Nanobody variants against a spore coat protein

The target is a spore coat protein from Bacillota: MNQKIVNMIEAYQEDKDFFGAIKNEDINKVEKELAIKIPEQYRDFILKYGSGGICGVDIEGVEGELGSSMLQATKRYRELGLANEYIVVYDLGEYVLCMDTSDTEEDSKVYSWERTSKKPELRYDSFDDFLEDYFQEAIDNY

The starting nanobody, numbered sequentially like the target: DVQLQESGGGLVQAGGSLRLSCAASGSIDDMLWLGWWRQAPGKEREFVARIPPDGTSYLADSVKGRFTISIDSAENTLALQMNRLKPEDTAVYYCFAYDGNDYWGQGTQVTVSS

The predicted pose of the binder on its target:
């Protein structure tokens, strides 16, 4: 996770903005159920923070014994036509931000997808780029 | 540490069939899931199929209805049955296994002639 994101979290986080640190075993359960590998930058976020965000941003993730918001969102959108290689990382209602899990590279790209589209549209080259932009936008409008 | 070795590749005419096999040095029942990727010359590696040990298989759109992925727990192998092969299926096929760590095979060449 890049230092700009860490600095934003430290400056703006409030109680209950994030679920909290997650064990690898809890992540592995989600990876087994979806038959996917979670991209490295997103995995690092989940390990440290579980799920959540600052200033109203609410990133999907893993919540330990409570389950996984990312798993539930991904299953829901797969039923609505999202291709099986994608996982949902942020649900904005009108569209979702998702990542391609068939890409085995460390910094997998982030796409937007809406139900009327056949194909996700590329938005960011990495999870950290997406997260930095969305956190900065939320801070600016806070 | 898991070692993977593919076999069953070769030259086949369009419309033909091949069965790829992947032998694992560790138990594949201990994996979170396994799969197949392929890479044609000058192209990026692409997803073909994946399967958790006791779950639903997932196949790329380009191979649905033609390819089947399966696990043989007794033989400790992963298989890819490839039917109605097309010249576009020509590639090196890689076995992949995941238990939290990545394990790749060395690849087996599949060549489909017209």
């Amino acid at each position: 996770m890049n230092q700009k994101i860490v600095n934003m979290i430290e400056a703006y986080q409030e109680d209950k903005d994030f679920f909290g640190a997650i064990k690898n075993e809890d992540i592995n359960k989600v990876e087994k159920e979806l038959a996917i590998k979670i991209p490295e930058q997103y995995r690092d976020f989940i390990l440290k923070y579980g799920s959540g965000g600052i200033c109203g941003v609410d990133i999907e993730g893993v919540e330990g014994e409570l389950g996984s918001s990312m798993l539930q969102a991904t299953k829901r959108y797969r039923e609505l036509g999202l291709a099986n290689e994608y996982i949902v990382v942020y649900d904005l209602g009108e569209y979702v931000l998702c990542m391609d899990t068939s890409d085995t590279e460390e910094d997998s790209k982030v796409y937007s997808w809406e139900r009327t589209s056949k194909k996700p549209e590329l938005r960011y080259d990495s999870f950290d780029d997406f997260l930095e932009d969305y956190f900065q936008e939320a801070i600016d409008n806070y | 540490d898991v070692q993977l070795q593919e076999s069953g590749g070769g030259l086949v005419q369009a419309g033909g069939s091949l069965r790829l096999s992947c032998a694992a040095s560790g138990s594949i029942d201990d994996m979170l899931w396994l799969g197949w990727w392929r890479q044609a010359p000058g192209k990026e590696r692409e997803f073909v199929a994946r399967i958790p040990p006791d779950g639903t298989s997932y196949l790329a759109d380009s191979v649905k209805g033609r390819f089947t992925i399966s696990i043989d727990s007794a033989e400790n192998t992963l298989a890819l049955q490839m039917n109605r092969l097309k010249p576009e299926d020509t590639a090196v096929y890689y076995c992949f296994a995941y238990d939290g760590n990545d394990y790749w095979g060395q690849g087996t060449q599949v060549t489909v002639s017209s």

Every structure, and every gain, loss or tie in binding described here, is computed rather than measured.

1. Do methionine in place of the binder's Arg50 and leucine in place of Tyr98 reduce its predicted affinity? Yes, sharply. Arg50, in CDR2, hydrogen-bonds to the backbone of target Ala35 and Asn84, while Tyr98, in CDR3, hydrogen-bonds to target Glu31. Neither replacement can supply those bonds, and no reliable complex emerges. The starting design remains the incumbent, the best so far.

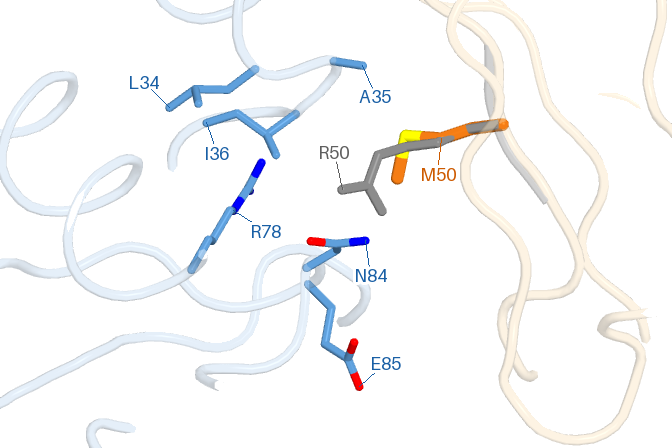
Methionine at 50 on the earlier pose, near target Ala35 and Asn84, with the old side chain gray, the new orange and target residues blue. The close-ups each come from a single predicted structure, whose polar contacts are dashed; the description keeps to bonds found in a majority of the models.

2. Is the variant with phenylalanine in place of Leu32 and lysine in place of Arg50 predicted to bind more strongly? Yes, much more, and it becomes the incumbent. Phe32, in CDR1, lays a broader surface against the same helical target residues, Asn28 and Lys32. Lys50 keeps the bond to Ala35 and loses the one to Asn84, but escapes arginine's closeness to the target's positive Arg78. Either change could be helping.

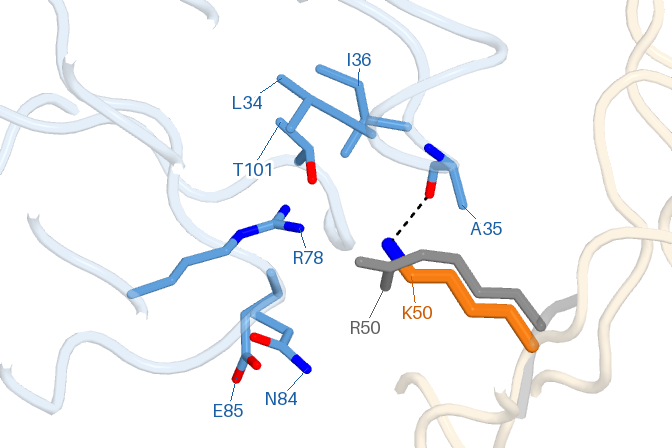
Lysine in place of Arg50, near target Ala35, Arg78 and Asn84.

3. Is arginine in place of Tyr98 a neutral change in the predictions? No, it is very detrimental. Tyrosine rests against target Glu31 and Lys37 while bonding to the former. Arginine might pair with the glutamate, but it removes the ring and puts positive charge near the lysine, which may be why no dependable pose is found.

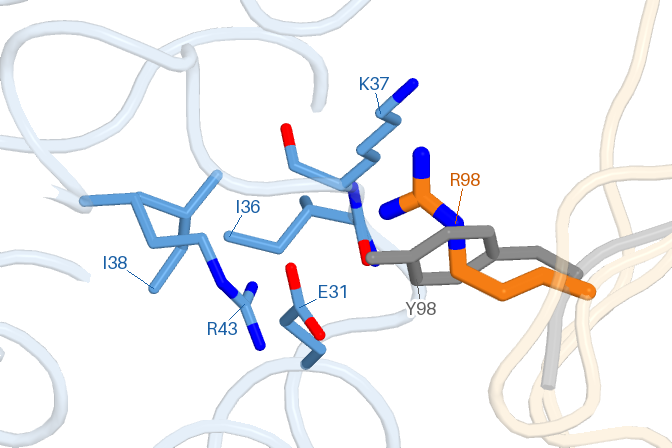
Arginine at 98 on the earlier pose, near target Glu31 and Lys37.

4. With asparagine in place of Phe32, does predicted binding drop? Yes, steeply, and the binder's placement becomes uncertain. A small polar amide probably cannot cover target Asn28 and the hydrocarbon stem of Lys32 as the ring does.

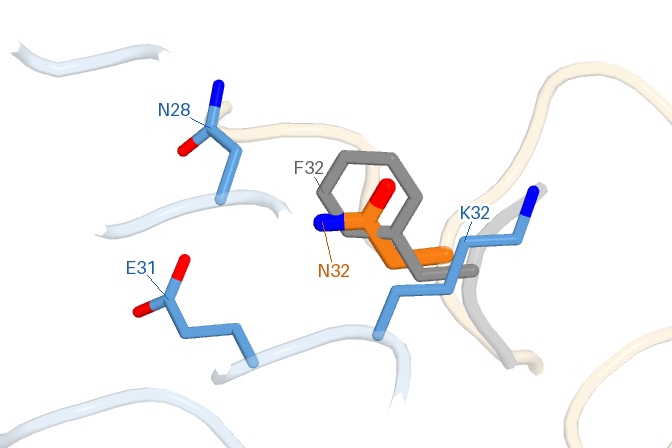
Asparagine in place of Phe32, near target Asn28, Glu31 and Lys32.

5. Are isoleucine in place of Phe32 and leucine in place of Asp102 expected to increase affinity? No, a large decrease is expected, with no trustworthy pose. The variant gives up both the ring against the target helix and the salt bridge from Asp102, in CDR3, to target Lys37. Their separate costs are unknown.

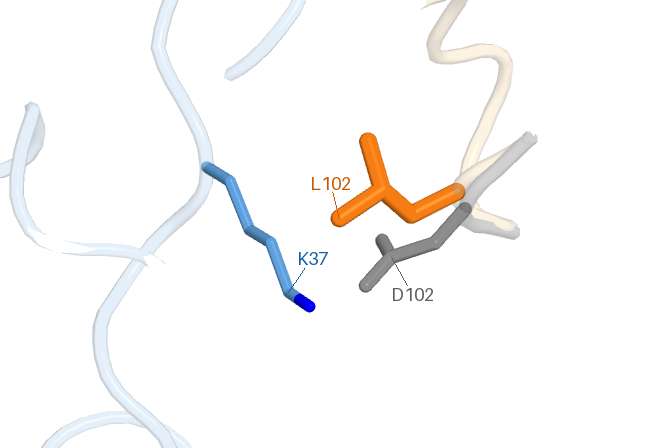
Leucine at 102 on the earlier pose, near target Lys37.

6. Would the binder fare better or worse with phenylalanine in place of Trp33 and glutamate in place of Tyr98? Far worse, the prediction suggests. Trp33, in CDR1, lies against the target loop at Ala35 and Ile36 and hydrogen-bonds to the Ile36 backbone, which phenylalanine cannot do. Glu98 would bring negative charge toward target Glu31. Both are plausible faults, though there is no firm pose to inspect.

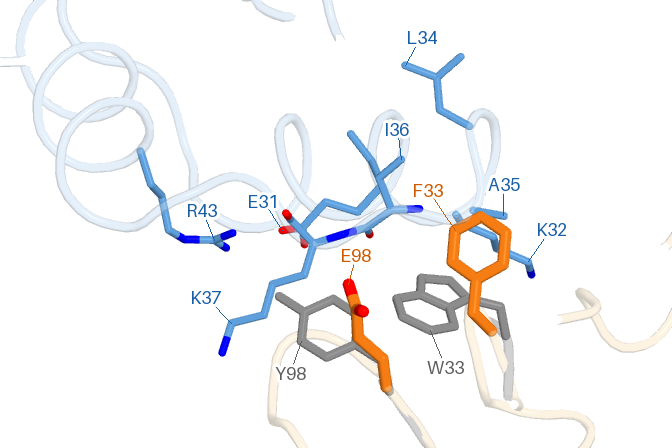
Phenylalanine at 33 and glutamate at 98 on the earlier pose, near target Glu31, Ile36 and Lys37.

7. Do tryptophan in place of Phe32, arginine in place of Lys50, lysine in place of Tyr98 and serine in place of Asp102 reduce predicted affinity? Yes, greatly, and docking becomes unreliable. Target Lys37 loses its acidic partner and could face another lysine, but no single change can be blamed.

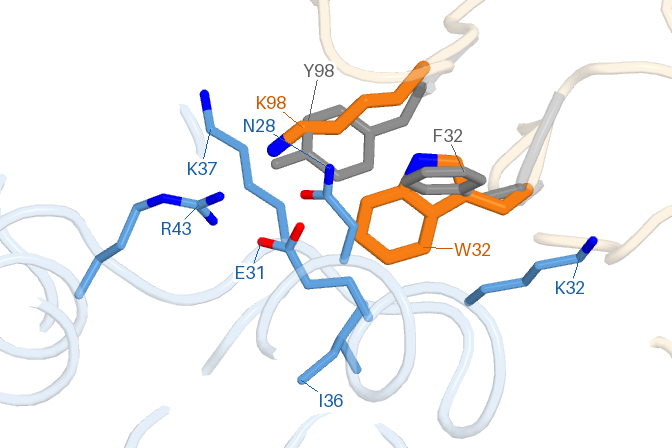
Lysine at 98 and tryptophan at 32 on the earlier pose, near target Glu31, Lys32 and Lys37.

8. Is the variant with only arginine in place of Lys50 predicted to bind more strongly? No, it appears weaker. Arginine regains the backbone bond to target Asn84, but no longer packs against Ala35 and again sits close to Arg78. Charge repulsion may outweigh the extra bond. This comparison shows that lysine contributes to the gain in variant 2.

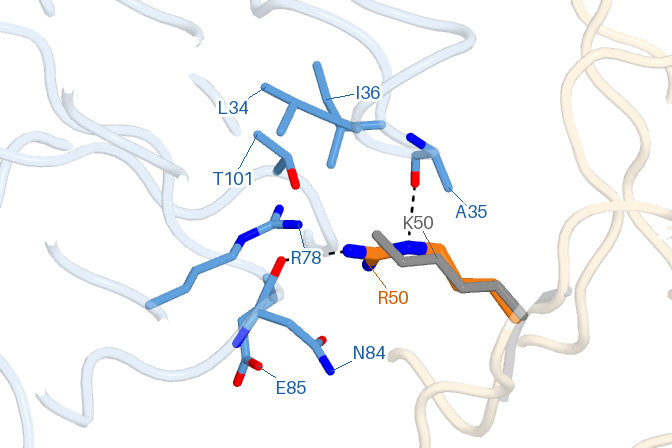
Arginine in place of Lys50, near target Ala35, Arg78 and Asn84.

9. Is valine in place of Ile28, with arginine in place of Lys50, neutral for predicted binding? No, it is detrimental. Binder position 28, in CDR1, makes no lasting target contact with either side chain. Arg50 does pack against target Ala35 this time, leaving its approach to Arg78 as the likelier shared problem.

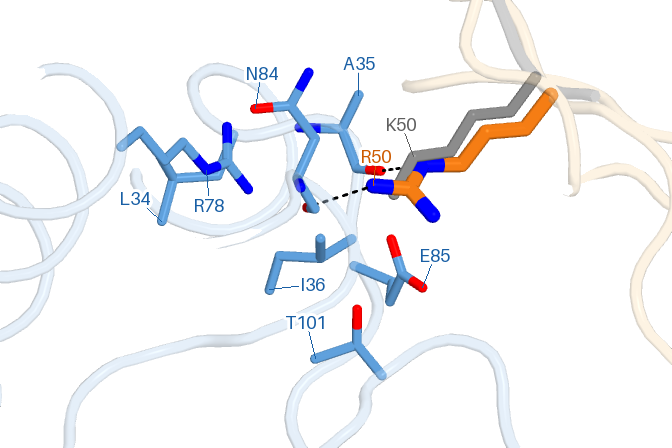
Arginine in place of Lys50, with target Ala35, Ile36, Arg78 and Asn84.

10. With isoleucine in place of Tyr58, does predicted binding drop? Yes, it does. This CDR2 position touches target Asn84 either way, though a flat ring may cover it better than a branched chain. Elsewhere, binder Pro52 gains contact with target Ala35 and Asp102 stops packing against Lys37, so the cause may be indirect.

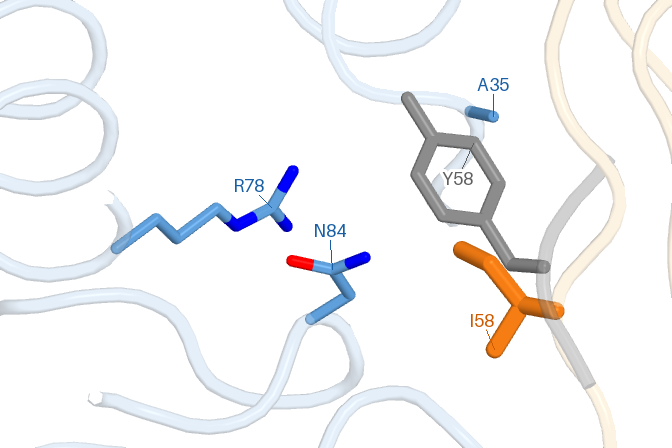
Isoleucine in place of Tyr58, near target Ala35, Arg78 and Asn84.

11. Are tyrosine in place of Phe32 and phenylalanine in place of Tyr58 expected to increase affinity? No, a large decrease is expected. One ring gains a hydroxyl and the other loses one, yet position 32 still meets target Asn28 and Lys32, and 58 still meets Asn84. The contacts leave this loss unexplained.

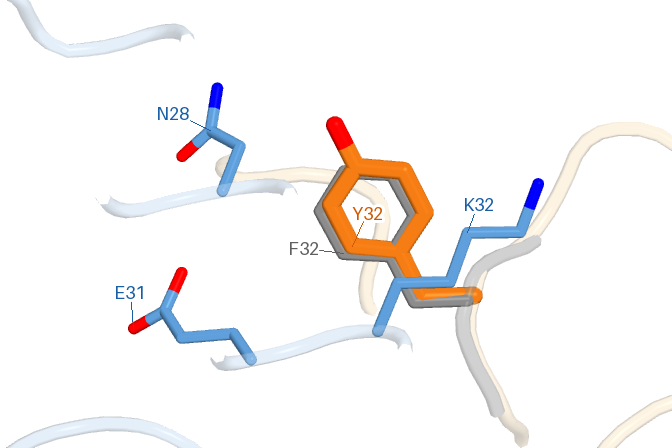
Tyrosine in place of Phe32, near target Asn28, Glu31 and Lys32.

12. Would binding be better or worse with histidine in place of Trp33, arginine in place of both Lys50 and Tyr98, and tryptophan in place of Tyr58? Much worse by prediction, with no credible complex. Each arginine is already unfavorable alone, so little can be learned about the new rings at 33 and 58.

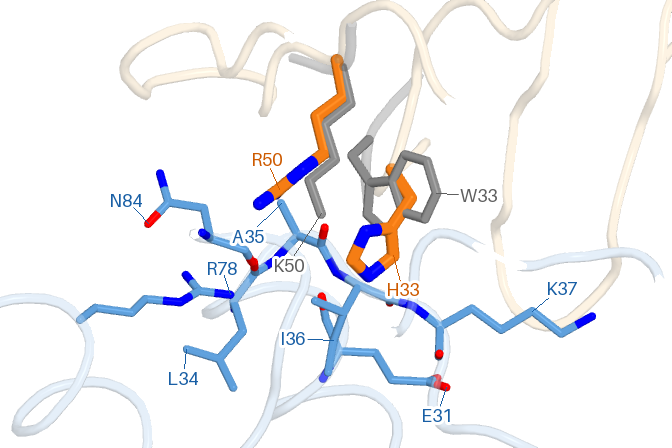
Arginine at 50 and histidine at 33 on the earlier pose, near target Ala35, Ile36 and Arg78.

13. Does tyrosine in place of Trp33 reduce predicted affinity? No, it raises it, and this variant becomes the incumbent. Tyr33 still lies against target Ala35 and Ile36, although the backbone hydrogen bond is gone. Binder Phe32 now also reaches target Glu31, and Pro52 touches Ala35, suggesting that the smaller ring lets its neighbors settle closer.

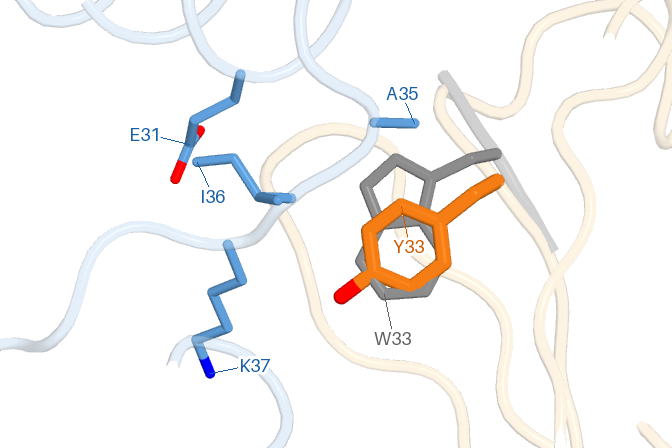
Tyrosine in place of Trp33, near target Ala35, Ile36 and Lys37.

14. Is the variant with histidine in place of Tyr98 predicted to bind more strongly? No, it appears to bind more weakly. Histidine preserves the bond to target Glu31 and the packing against Glu31 and Lys37, and binder Tyr33 even gains a bond to the Lys37 backbone. These contacts do not account for the decline; the smaller ring may fill the space less well.

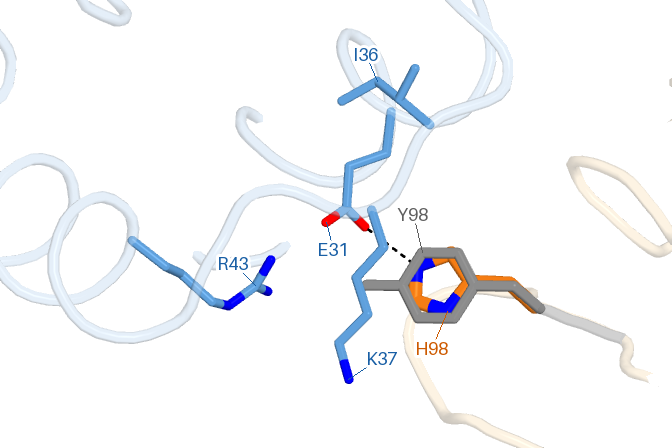
Histidine in place of Tyr98, near target Glu31 and Lys37.

15. Is tryptophan in place of Phe32, with glutamine in place of Asp102, neutral in the predictions? No, it is strongly detrimental. Trp32 touches the same target residues, Asn28, Glu31 and Lys32, so its bulk finds no new partner. Gln102 stays against target Lys37 but, being uncharged, forms no salt bridge. Either change could be responsible.

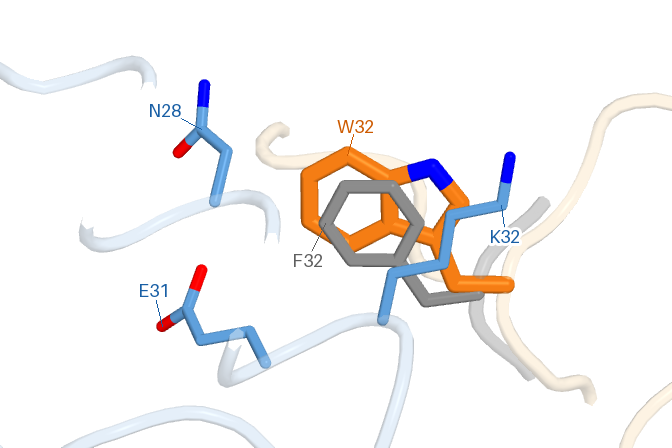
Tryptophan in place of Phe32, near target Asn28, Glu31 and Lys32.

16. With aspartate in place of Phe32, phenylalanine in place of Tyr33, proline in place of Lys50 and asparagine in place of Tyr98, does predicted binding drop? Yes, severely, leaving no convincing pose. Two rings that meet target Glu31 disappear, and proline cannot reproduce lysine's bond to Ala35. The damage may well be cumulative.

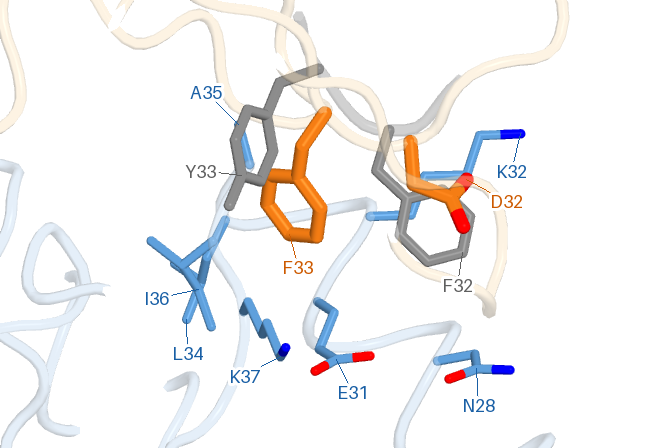
Phenylalanine at 33 and aspartate at 32 on the earlier pose, near target Glu31, Lys32 and Ala35.

17. Are glutamine in place of Pro52, threonine in place of Pro53, tyrosine in place of Phe96 and glutamate in place of Asp102 expected to increase affinity? Yes, an increase is expected, and all four are kept. Gln52, in CDR2, still touches target Ala35 and adds a hydrogen bond to the Lys32 backbone, which proline cannot donate. Thr53 makes no lasting contact, and Tyr96, in CDR3, only grazes target Lys37. Glu102 rests against Lys37 without the salt bridge, while Tyr33 gains a bond to that residue's backbone. The new bonds may explain the gain, but no change is tested alone.

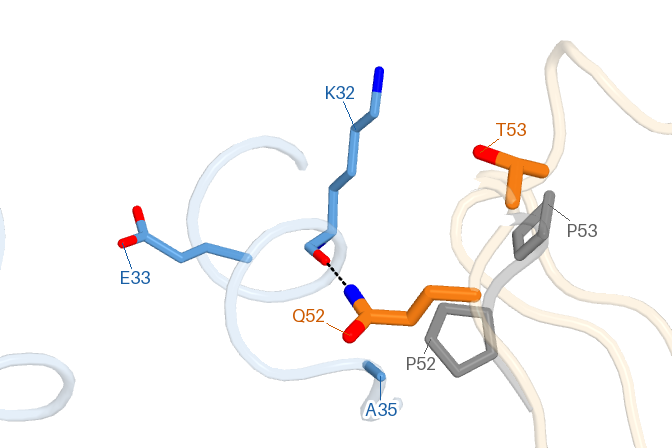
Glutamine at 52 and threonine at 53, near target Lys32, Glu33 and Ala35.

The best design overall is variant 17, which carries Phe32, Tyr33, Lys50, Gln52, Thr53, Tyr96 and Glu102 and is predicted to bind far better than the start: DVQLQESGGGLVQAGGSLRLSCAASGSIDDMFYLGWWRQAPGKEREFVAKIQTDGTSYLADSVKGRFTISIDSAENTLALQMNRLKPEDTAVYYCYAYDGNEYWGQGTQVTVSS

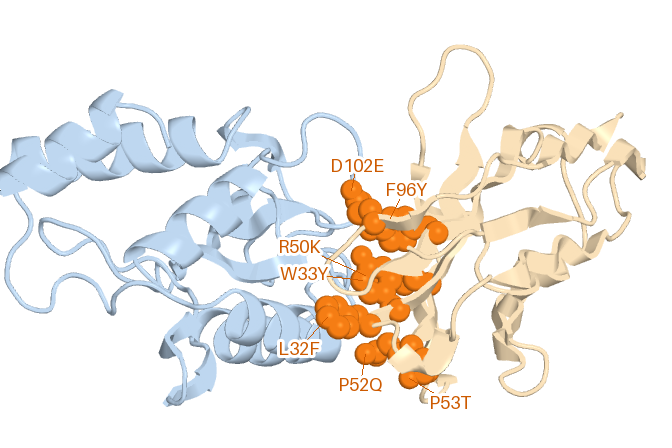
The final complex, with the target pale blue, the binder pale orange and side chains that differ from the start as orange spheres.

What does this target want from a binder? The predictions favor aromatic rings over its helix and adjoining loop: phenylalanine at 32 against target Asn28, Glu31 and Lys32, tyrosine at 33 against Ala35 and Ile36, and tyrosine at 98 between Glu31 and Lys37. Tyrosine at 58 is preferred to isoleucine against target Asn84. Lysine at 50 and, less certainly, glutamine at 52 suit the exposed backbone at target Ala35 and Lys32. Position 102 is acidic in every improved design, though the salt bridge itself appears dispensable. The framework's Trp37, Phe47 and Trp104, never varied, meet the target loop at Ser102 and Thr104.

The predictions argue against arginine at 50, near target Arg78, against a small polar residue at 32, and against replacing Tyr98, since every variant that does so fares worse.